# Mutating a nanobody against a Myxococcus DUF2378 family protein

The target is a DUF2378 family protein from Myxococcus, possibly a single domain of it: METLEPKLVQGVTIQGLFDIALKERLSEGAWRALSAGGLDRSRPVRPTYPVATWLRWQNIVLRDLWPDAPLDEAWRRLGHTVMEGLLATVLGRMLGVGARALGPQFALAKLDHAFPGTGNYIRSHVRPVAPCRAELWLSDLNDRPTYYVGVLEAVLLLAGATSPRCTLLCREGDSGTYLLEWSV

The starting binder is a nanobody, numbered sequentially rather than by an antibody scheme: DVQLVESGGGLVQPGGSLRLSCAASGRTDSIVIVGWFRQAPGKAREFVVAIINQGETVDAVSLEGRFTISRDNAKNTVYLQINSLRPEDTAVYYCASLTVGSTSSDSWFSFFDYWGQGTLVTVSS

Predicted starting complex, target first:
Amino acid sequence: METLEPKLVQGVTIQGLFDIALKERLSEGAWRALSAGGLDRSRPVRPTYPVATWLRWQNIVLRDLWPDAPLDEAWRRLGHTVMEGLLATVLGRMLGVGARALGPQFALAKLDHAFPGTGNYIRSHVRPVAPCRAELWLSDLNDRPTYYVGVLEAVLLLAGATSPRCTLLCREGDSGTYLLEWSV
Amino acid sequence: DVQLVESGGGLVQPGGSLRLSCAASGRTDSIVIVGWFRQAPGKAREFVVAIINQGETVDAVSLEGRFTISRDNAKNTVYLQINSLRPEDTAVYYCASLTVGSTSSDSWFSFFDYWGQGTLVTVSS
């Protein structure tokens, strides 16, 4: 098992979401469910967390925040919220300065499995199409295609784009390809 | 390519101070951010402080302002001043840079392209 790579997400992403973005937005019931599911806010955030645990926590959050929204829209909003929290962390602020300096095309090219918003198991590939258009392939969406719509919209805004638009073009197995369009 | 060389590490006593240097060479005009990271034995590498070309700095709030970054443009060198040293500050300190146009990555922070070899800071108790 130690030679197998468990699927992990970065602790800074958890910190941003629960300690910053959602600090006063969840019901008491949701906080209790998260605690029963292993979220321990009395201790320092771990460096990484299993993706299965992360997905379980995400489901609790989206059901609490947007119980009446269509599931796809709830996932998109969660993608925005996760990025809001991440970008408010010290690491996220540094990433924002860098992404702005690079601009959208090059910032997208920096996304990979080590980016805090994705996880150690995600591979990505960007194909520039036009100055303000690109295609992005992600290797594993964990069956949350619109979560990544929200994440990618936030990444484009971070990189200095305006009016971001992210459209799922196709899925193949666990993977998906997105069309990204924006203005400067 | 950019090459980064850290220096200034060593053995210090609690409450002391230390100044680390990160000398950059090569295509230094492509550097956007220089940051300091540290890694204690058996722990993940963590962010300390960074400076951008325009001079703005970003630091880890958990370090209580004890770490200050500065830059000498004439020498292409970035400094890390560490004050009020504690045993928990014992770590290898790394300098890293984000440059325009590079995509290489071997770290949890693929955002940074080039890394120095590190300099050891030991705080004796």
């Amino acid at each position: 098992m130690e030679t197998l790579e468990p699927k992990l997400v970065q602790g800074v992403t958890i910190q941003g979401l629960f300690d910053i973005a959602l600090k006063e937005r969840l019901s008491e019931g949701a906080w209790r469910a998260l605690s029963a599911g292993g979220l321990d806010r009395s201790r320092p955030v771990r460096p990484t967390y299993p993706v299965a645990t992360w997905l379980r926590w995400q489901n609790i959050v989206l059901r609490d925040l947007w119980p009446d929204a269509p599931l796809d829209e709830a996932w998109r909003r969660l993608g925005h919220t996760v990025m809001e929290g991440l970008l408010a962390t010290v690491l996220g602020r540094m990433l924002g300065v860098g992404a702005r300096a690079l601009g959208p095309q090059f910032a997208l090219a920096k996304l990979d499995h080590a980016f805090p918003g994705t996880g150690n198991y995600i591979r990505s590939h960007v194909r520039p199409v036009a100055p303000c258009r690109a295609e992005l392939w992600l290797s594993d969406l964990n069956d949350r295609p619109t979560y990544y719509v929200g994440v990618l919209e936030a990444v484009l805004l971070l990189a200095g784009a305006t009016s971001p638009r992210c459209t799922l073009l196709c899925r193949e197995g666990d993977s998906g390809t997105y069309l990204l369009e924006w203005s400067v | 390519d950019v090459q980064l060389v850290e220096s200034g590490g060593g053995l210090v006593q609690p409450g002391g101070s230390l100044r680390l240097s990160c000398a950059a060479s090569g295509r230094t005009d492509s550097i956007v951010i220089v940051g300091w990271f540290r890694q204690a034995p058996g722990k993940a590498r963590e962010f300390v402080v960074a400076i951008i070309n325009q001079g703005e700095t970003v630091d880890a709030v958990s370090l209580e302002g004890r770490f200050t970054i500065s830059r000498d443009n004439a020498k292409n060198t970035v400094y890390l001043q560490i004050n009020s040293l504690r045993p928990e500050d014992t770590a290898v300190y790394y300098c890293a840079s984000l440059t325009v146009g590079s995509t290489s990555s071997d770290s949890w922070f693929s955002f940074f392209d080039y890394w120095g070899q590190g300099t050891l800071v030991t705080v004796s108790s």

Every structure and binding outcome described here is a computational prediction, not a measurement.

1. The first mutant combines V58A, L98S and T103Q. In the binder, V58 (CDR2) grazes target V90, R93 and M94, L98 (CDR3) rests on target G98, and T103 (CDR3) has no lasting partner. Predicted binding is weaker than that of the incumbent, the best design so far. The mutant cannot be placed reliably on the target. Loss of hydrophobic surface at binder positions 58 and 98 is a plausible cause.

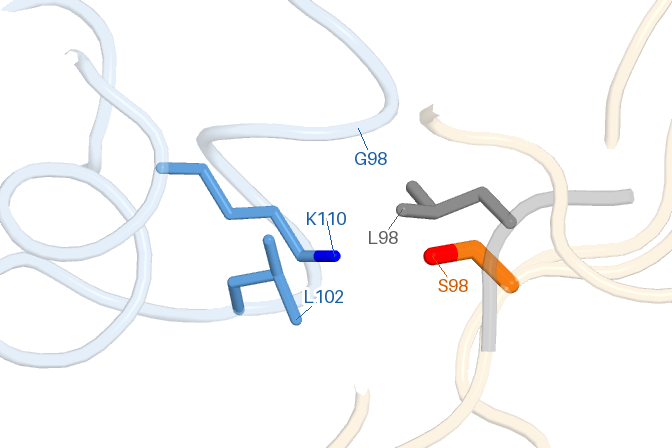
L98S near target G98, L102 and K110, with the old side chain gray, the new one orange and target residues blue. The close-ups each come from a single predicted structure, whose polar contacts are dashed; the text goes by what most predictions agree on, which may be fewer bonds.

2. S102T, S105H and S107N enlarge three CDR3 serines that brush target K110, D112 and A114, respectively. The computed verdict is detrimental. No dependable binding mode emerges. The larger side chains may crowd the loop or alter its shape, though such light contacts do not explain the loss.

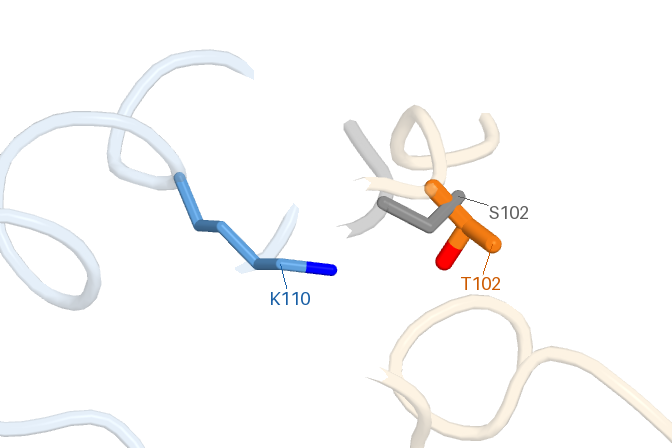
S102T beside target K110.

3. L98F puts an aromatic ring in place of the binder leucine lying on target G98. Set against the incumbent, its predicted binding is inferior, and its position on the target becomes uncertain. Glycine leaves a shallow hollow in a helix surface, and this one probably suits leucine better than a broad, rigid ring.

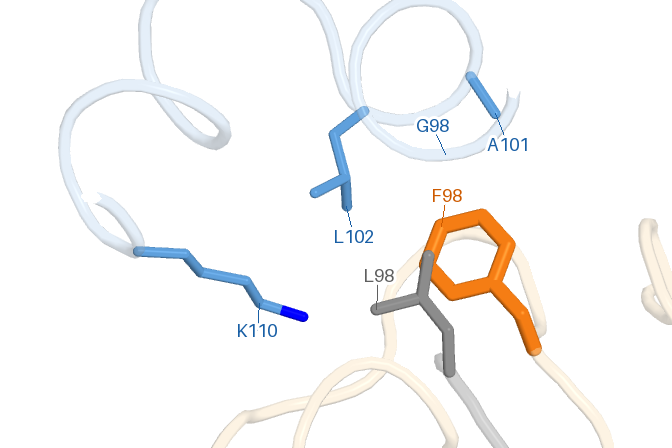
L98F with target G98, A101, L102 and K110.

4. I33L, L98W and T99L come together. Binder I33 (CDR1) leans on target V97, L98 covers target G98, and T99 (CDR3) skims target L102 and K110. Once they are introduced, the modelled interaction weakens. No convincing complex forms. Tryptophan may repeat the trouble seen with phenylalanine, but the other mutations could contribute.

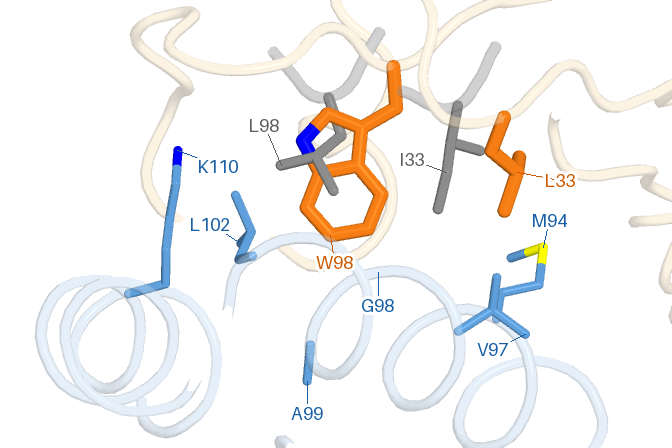
L98W and I33L with target M94, V97, G98, A99, L102 and K110.

5. D113S removes the CDR3 aspartate that forms a salt bridge with target K110. With it, the binder is expected to bind less tightly, and its orientation is no longer well defined. Serine is shorter and uncharged, so this single mutation suggests that the ion pair helps anchor the loop.

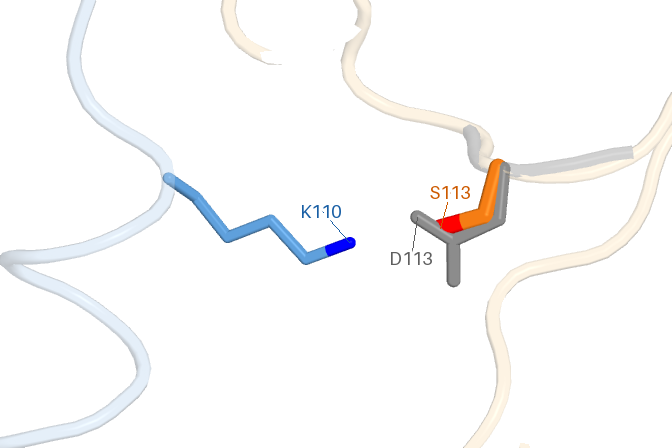
D113S laid onto the earlier design's pose, beside target K110.

6. The next mutant carries A50M, F111L and D113G. Binder A50 (CDR2) just reaches target M94, F111 (CDR3) nestles among target L95, G98, L102 and K110, and D113 pairs with that lysine. Predicted affinity turns out lower. The model finds no trustworthy placement. Losing the aspartate could suffice, as in mutant 5, so the effects of the other mutations remain unknown.

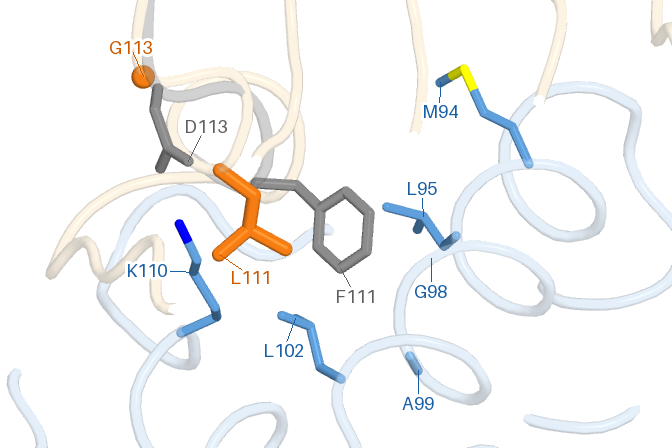
F111L and D113G laid onto the earlier design's pose, with target M94, L95, G98, A99, L102 and K110.

7. Q54D, S102G and S110G alter CDR2 and CDR3. Binder Q54 has no regular partner, S102 brushes target K110, and S110 brushes target K110 and A114. Predicted binding is stronger, and this mutant becomes the incumbent. Binder D54 stays clear of the target, G102 still grazes target K110, and G110 grazes only target A114. The contacts do not explain the gain, although glycines may let CDR3 settle more comfortably.

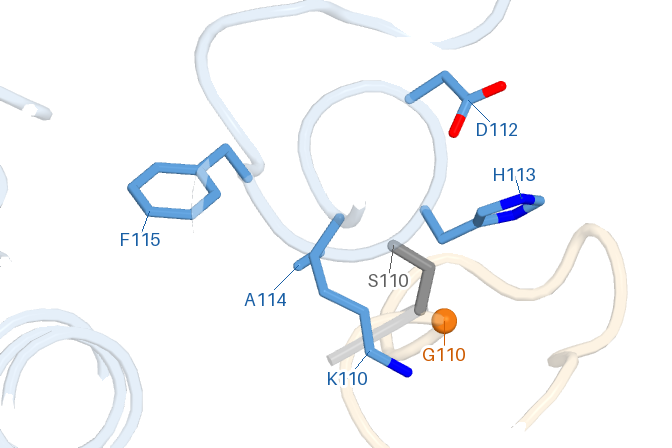
S110G with target K110, D112, H113, A114 and F115.

8. D59Y, L98N and S104Q follow. Binder D59 (CDR2) lightly meets target V90, L98 now lies against target G98 and L102, and S104 (CDR3) has no steady partner. The computed verdict is strongly detrimental. No reliable pose is found. A polar amide is probably a poor match for the nonpolar patch under binder L98, though its effect is not isolated.

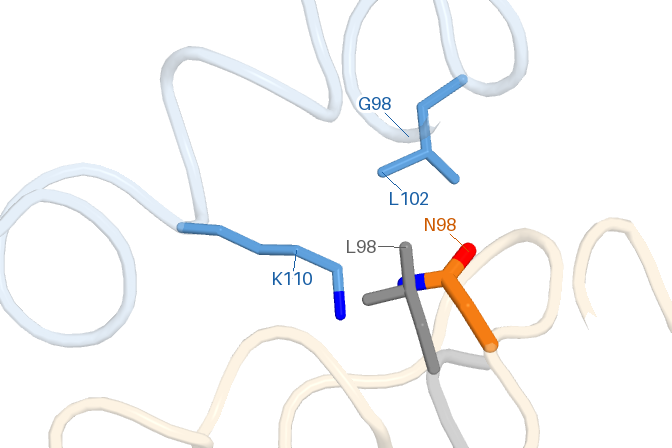
L98N with target G98, L102 and K110.

9. This mutant joins V32T, T99R and G101Y. Binder V32 (CDR1) sits on target A101, T99 now lacks a consistent contact, and G101 (CDR3) grazes target F106. Against the incumbent, its predicted binding is far inferior, with no well-defined complex. A hydroxyl at a nonpolar contact, a positive charge near target K110 or a bulky ring replacing glycine could each be responsible.

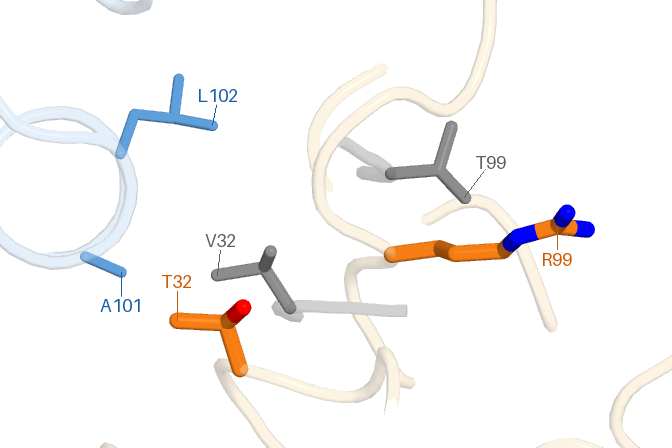
V32T and T99R with target A101 and L102.

10. I33M replaces the CDR1 isoleucine, which in the incumbent touches target G98. Once it is introduced, the modelled interaction strengthens greatly, and the mutant becomes the incumbent. Binder M33 contacts both M94 and G98 of the target. Its long, unbranched side chain probably molds to the helix surface better than the stiffer, β-branched isoleucine.

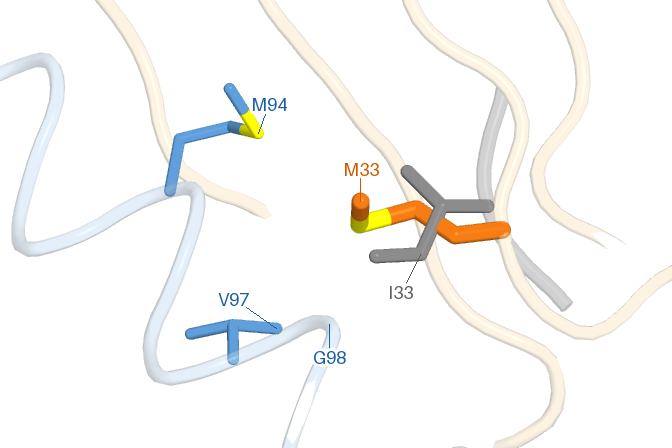
I33M with target M94, V97 and G98.

11. M33I is combined with G101D and D106G. Binder M33 spans target M94 and G98, while G101 and D106 in CDR3 skim target F106 and H113, respectively. The mutant is expected to bind much less tightly. Binder I33 and D101 make no lasting contact, and G106 still skims target H113. Binder W108 loses target N120, and F111 loses a backbone hydrogen bond to target K110. Given mutant 10, the reversion probably accounts for much of the decline.

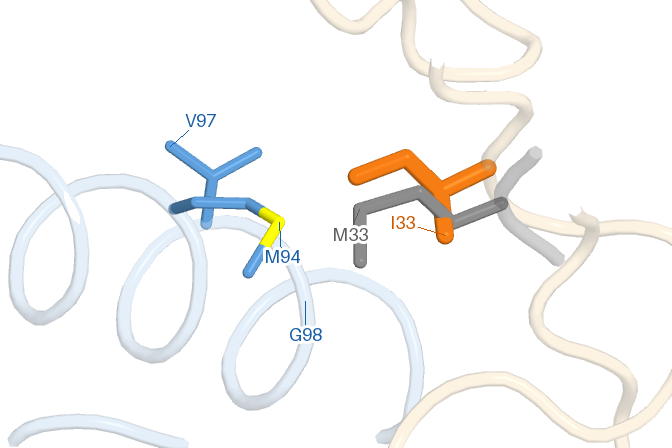
M33I with target M94, V97 and G98.

12. V32T, S105T and F111V are made together. Binder V32 rests on target A101 and L102, and S105 brushes target H113. Binder F111 lies against target M94, L95, G98 and K110, with a backbone hydrogen bond to the lysine. Predicted affinity turns out much lower. Binder V111 retains only target L95, T32 loosens its hold, T105 still brushes target H113, and M33 and W108 lose target M94 and N120, respectively. New backbone bonds from binder T99 and G102 to target K110 do not compensate, nor does W108 reaching target L91. Valine probably underfills the phenylalanine's site, though V32T may share the blame.

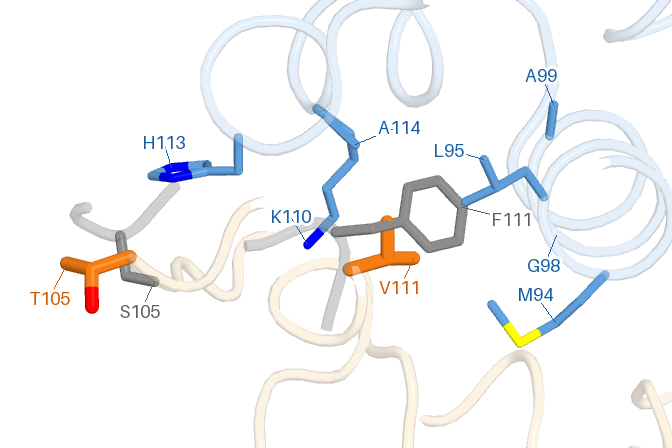
F111V and S105T with target M94, L95, G98, A99, K110, H113 and A114.

13. The next mutations are M33L, S107G and G110N. Binder M33 contacts target M94 and G98, while in CDR3, S107 grazes target H113 and G110 grazes target K110 and A114. Predicted binding is far weaker than the incumbent's. Binder L33 meets only target V97, G107 and N110 lightly touch target H113 and A114, and F111 loses its backbone bond. Branched leucine may fit less well than methionine, and giving up the glycine may strain the loop.

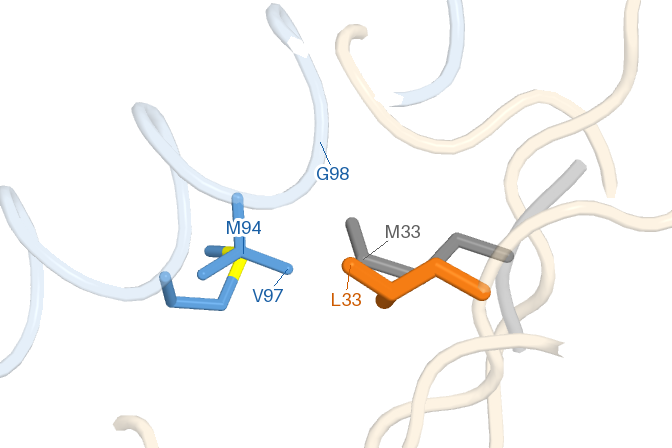
M33L with target M94, V97 and G98.

14. I52S, S104G and D106P come next. Binder I52 (CDR2) leans on target V97, S104 now hydrogen-bonds to target D112, and D106 skims target H113. The computed verdict is beneficial, making this the incumbent. Binder P106 sits against target H113, G104 grazes target K110, and S52 grazes target V97 and A101. Binder G102 gains a backbone bond to target K110, E56 reaches target V97, M33 trades target M94 for V97, and W108 leaves target Q10 and N120. Proline and glycine may favor a better-fitting turn, but no single mutation can be credited.

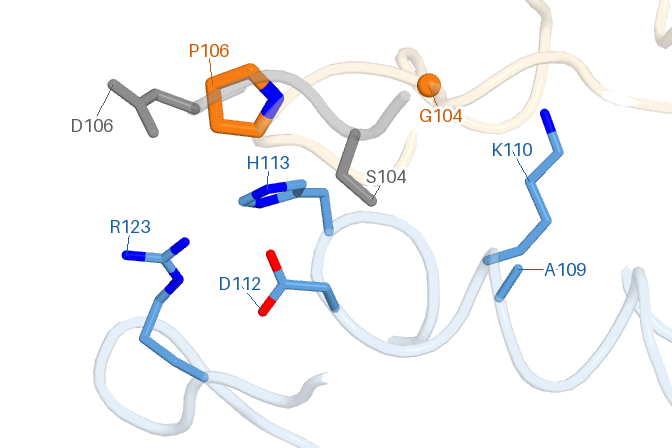
S104G and D106P with target A109, K110, D112, H113 and R123.

15. T99S removes a methyl group from a binder residue that lightly touches target L102 and K110. Its predicted binding is practically indistinguishable from that of the incumbent, which is retained. Serine keeps both light contacts, although binder F111 loses target L102. The methyl group appears to contribute little.

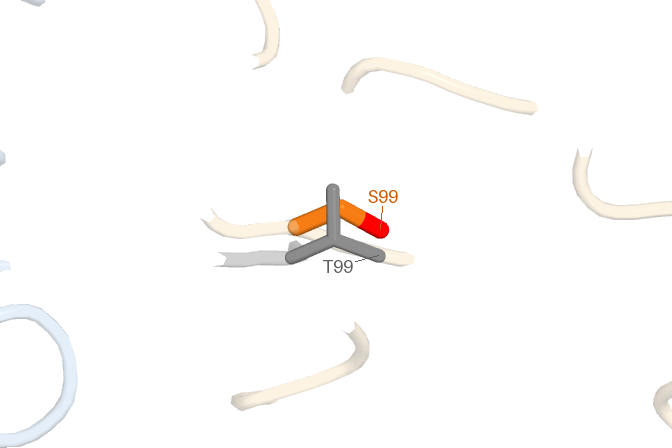
T99S, with no target residue close enough to be drawn.

16. T99S is now paired with T103R and S105G. Binder T99 grazes target L102 and K110, T103 grazes target K110, and S105 grazes target H113. The modelled interaction persists essentially unaltered, and the incumbent stays. Binder S99 brushes target L102, R103 brushes target H113, and G105 brushes target D112 and H113. These peripheral contacts probably matter little.

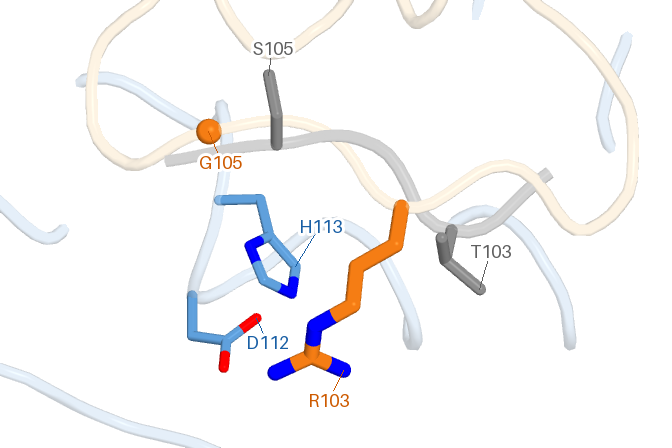
T103R and S105G with target D112 and H113.

17. D29F replaces a CDR1 aspartate that has no consistent contact with the target. The binder is expected to bind about as tightly, so the mutation is not kept. The phenylalanine finds no partner either, which probably explains why so large a chemical change has so little effect.

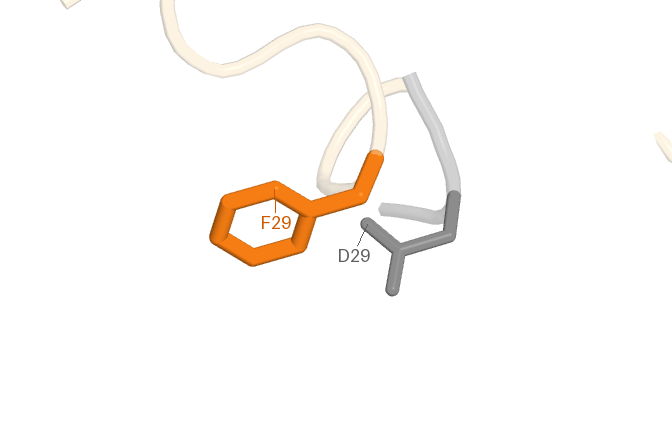
D29F, with no target residue close enough to be drawn.

18. T103R is made alone, at the binder threonine that skims target K110. Predicted affinity turns out about unchanged, and the incumbent stands. Binder R103 forms a salt bridge with target D112 and both hydrogen-bonds to and rests on target H113. Binder G104 gains a backbone bond to that histidine, while F111 no longer presses against target K110. This loss, with the cost of ordering and desolvating an arginine, may cancel the gains.

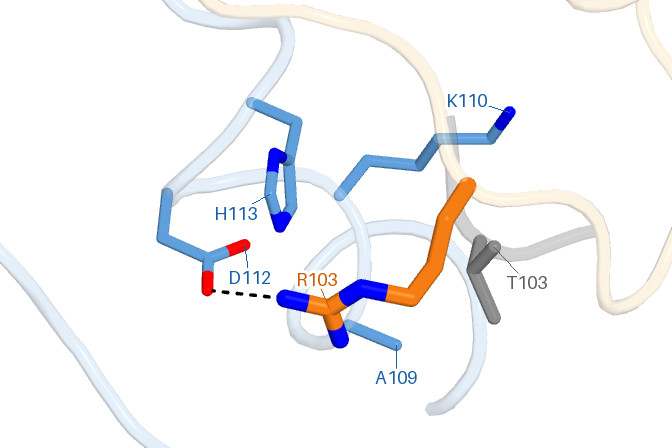
T103R with target A109, K110, D112 and H113.

The best design overall is mutant 14, which carries I33M, I52S, Q54D, S102G, S104G, D106P and S110G. It has a confidently modelled interface and is predicted to bind far better than the starting nanobody.

Its sequence is: DVQLVESGGGLVQPGGSLRLSCAASGRTDSIVMVGWFRQAPGKAREFVVAISNDGETVDAVSLEGRFTISRDNAKNTVYLQINSLRPEDTAVYYCASLTVGGTGSPSWFGFFDYWGQGTLVTVSS

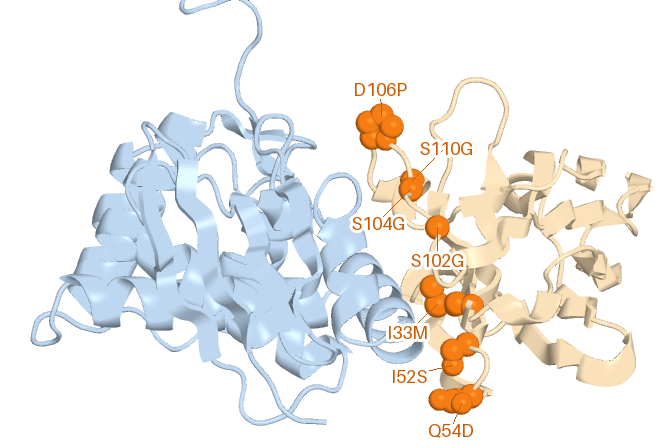
The final complex, with the target pale blue, the binder pale orange and the side chains that differ from the start as orange spheres.

The predictions favor a binder that covers the target's largely nonpolar helical surface from V90 to F106 with well-fitted hydrophobic side chains. The clearest preferences are flexible methionine at binder position 33, over target V97 and G98, and leucine at binder position 98, over target G98, L102 and K110. Binder F111 supplies an aromatic ring among target L95, G98, L102 and K110, and V32 covers target A101 and L102, although both were changed only alongside other residues. Binder F47, V58, V100, W108 and F112 complete the nonpolar face, and E56 pairs with target R100.

At target K110, the models favor a negative charge from binder D113, accompanied by backbone hydrogen bonds from binder G102 and F111. The favored CDR3 has glycines at 102, 104 and 110 and a proline at 106 against target H113, all of which arrived in combinations.

The predictions argue against removing the charge of binder D113, returning to isoleucine at 33 or placing an aromatic ring at 98. Less directly, they disfavor polar residues at binder positions 32 and 98, leucine at 33 and smaller side chains at 111. Extra polar contacts at the rim, or a hydrophobic group out of the target's reach, bring no predicted gain.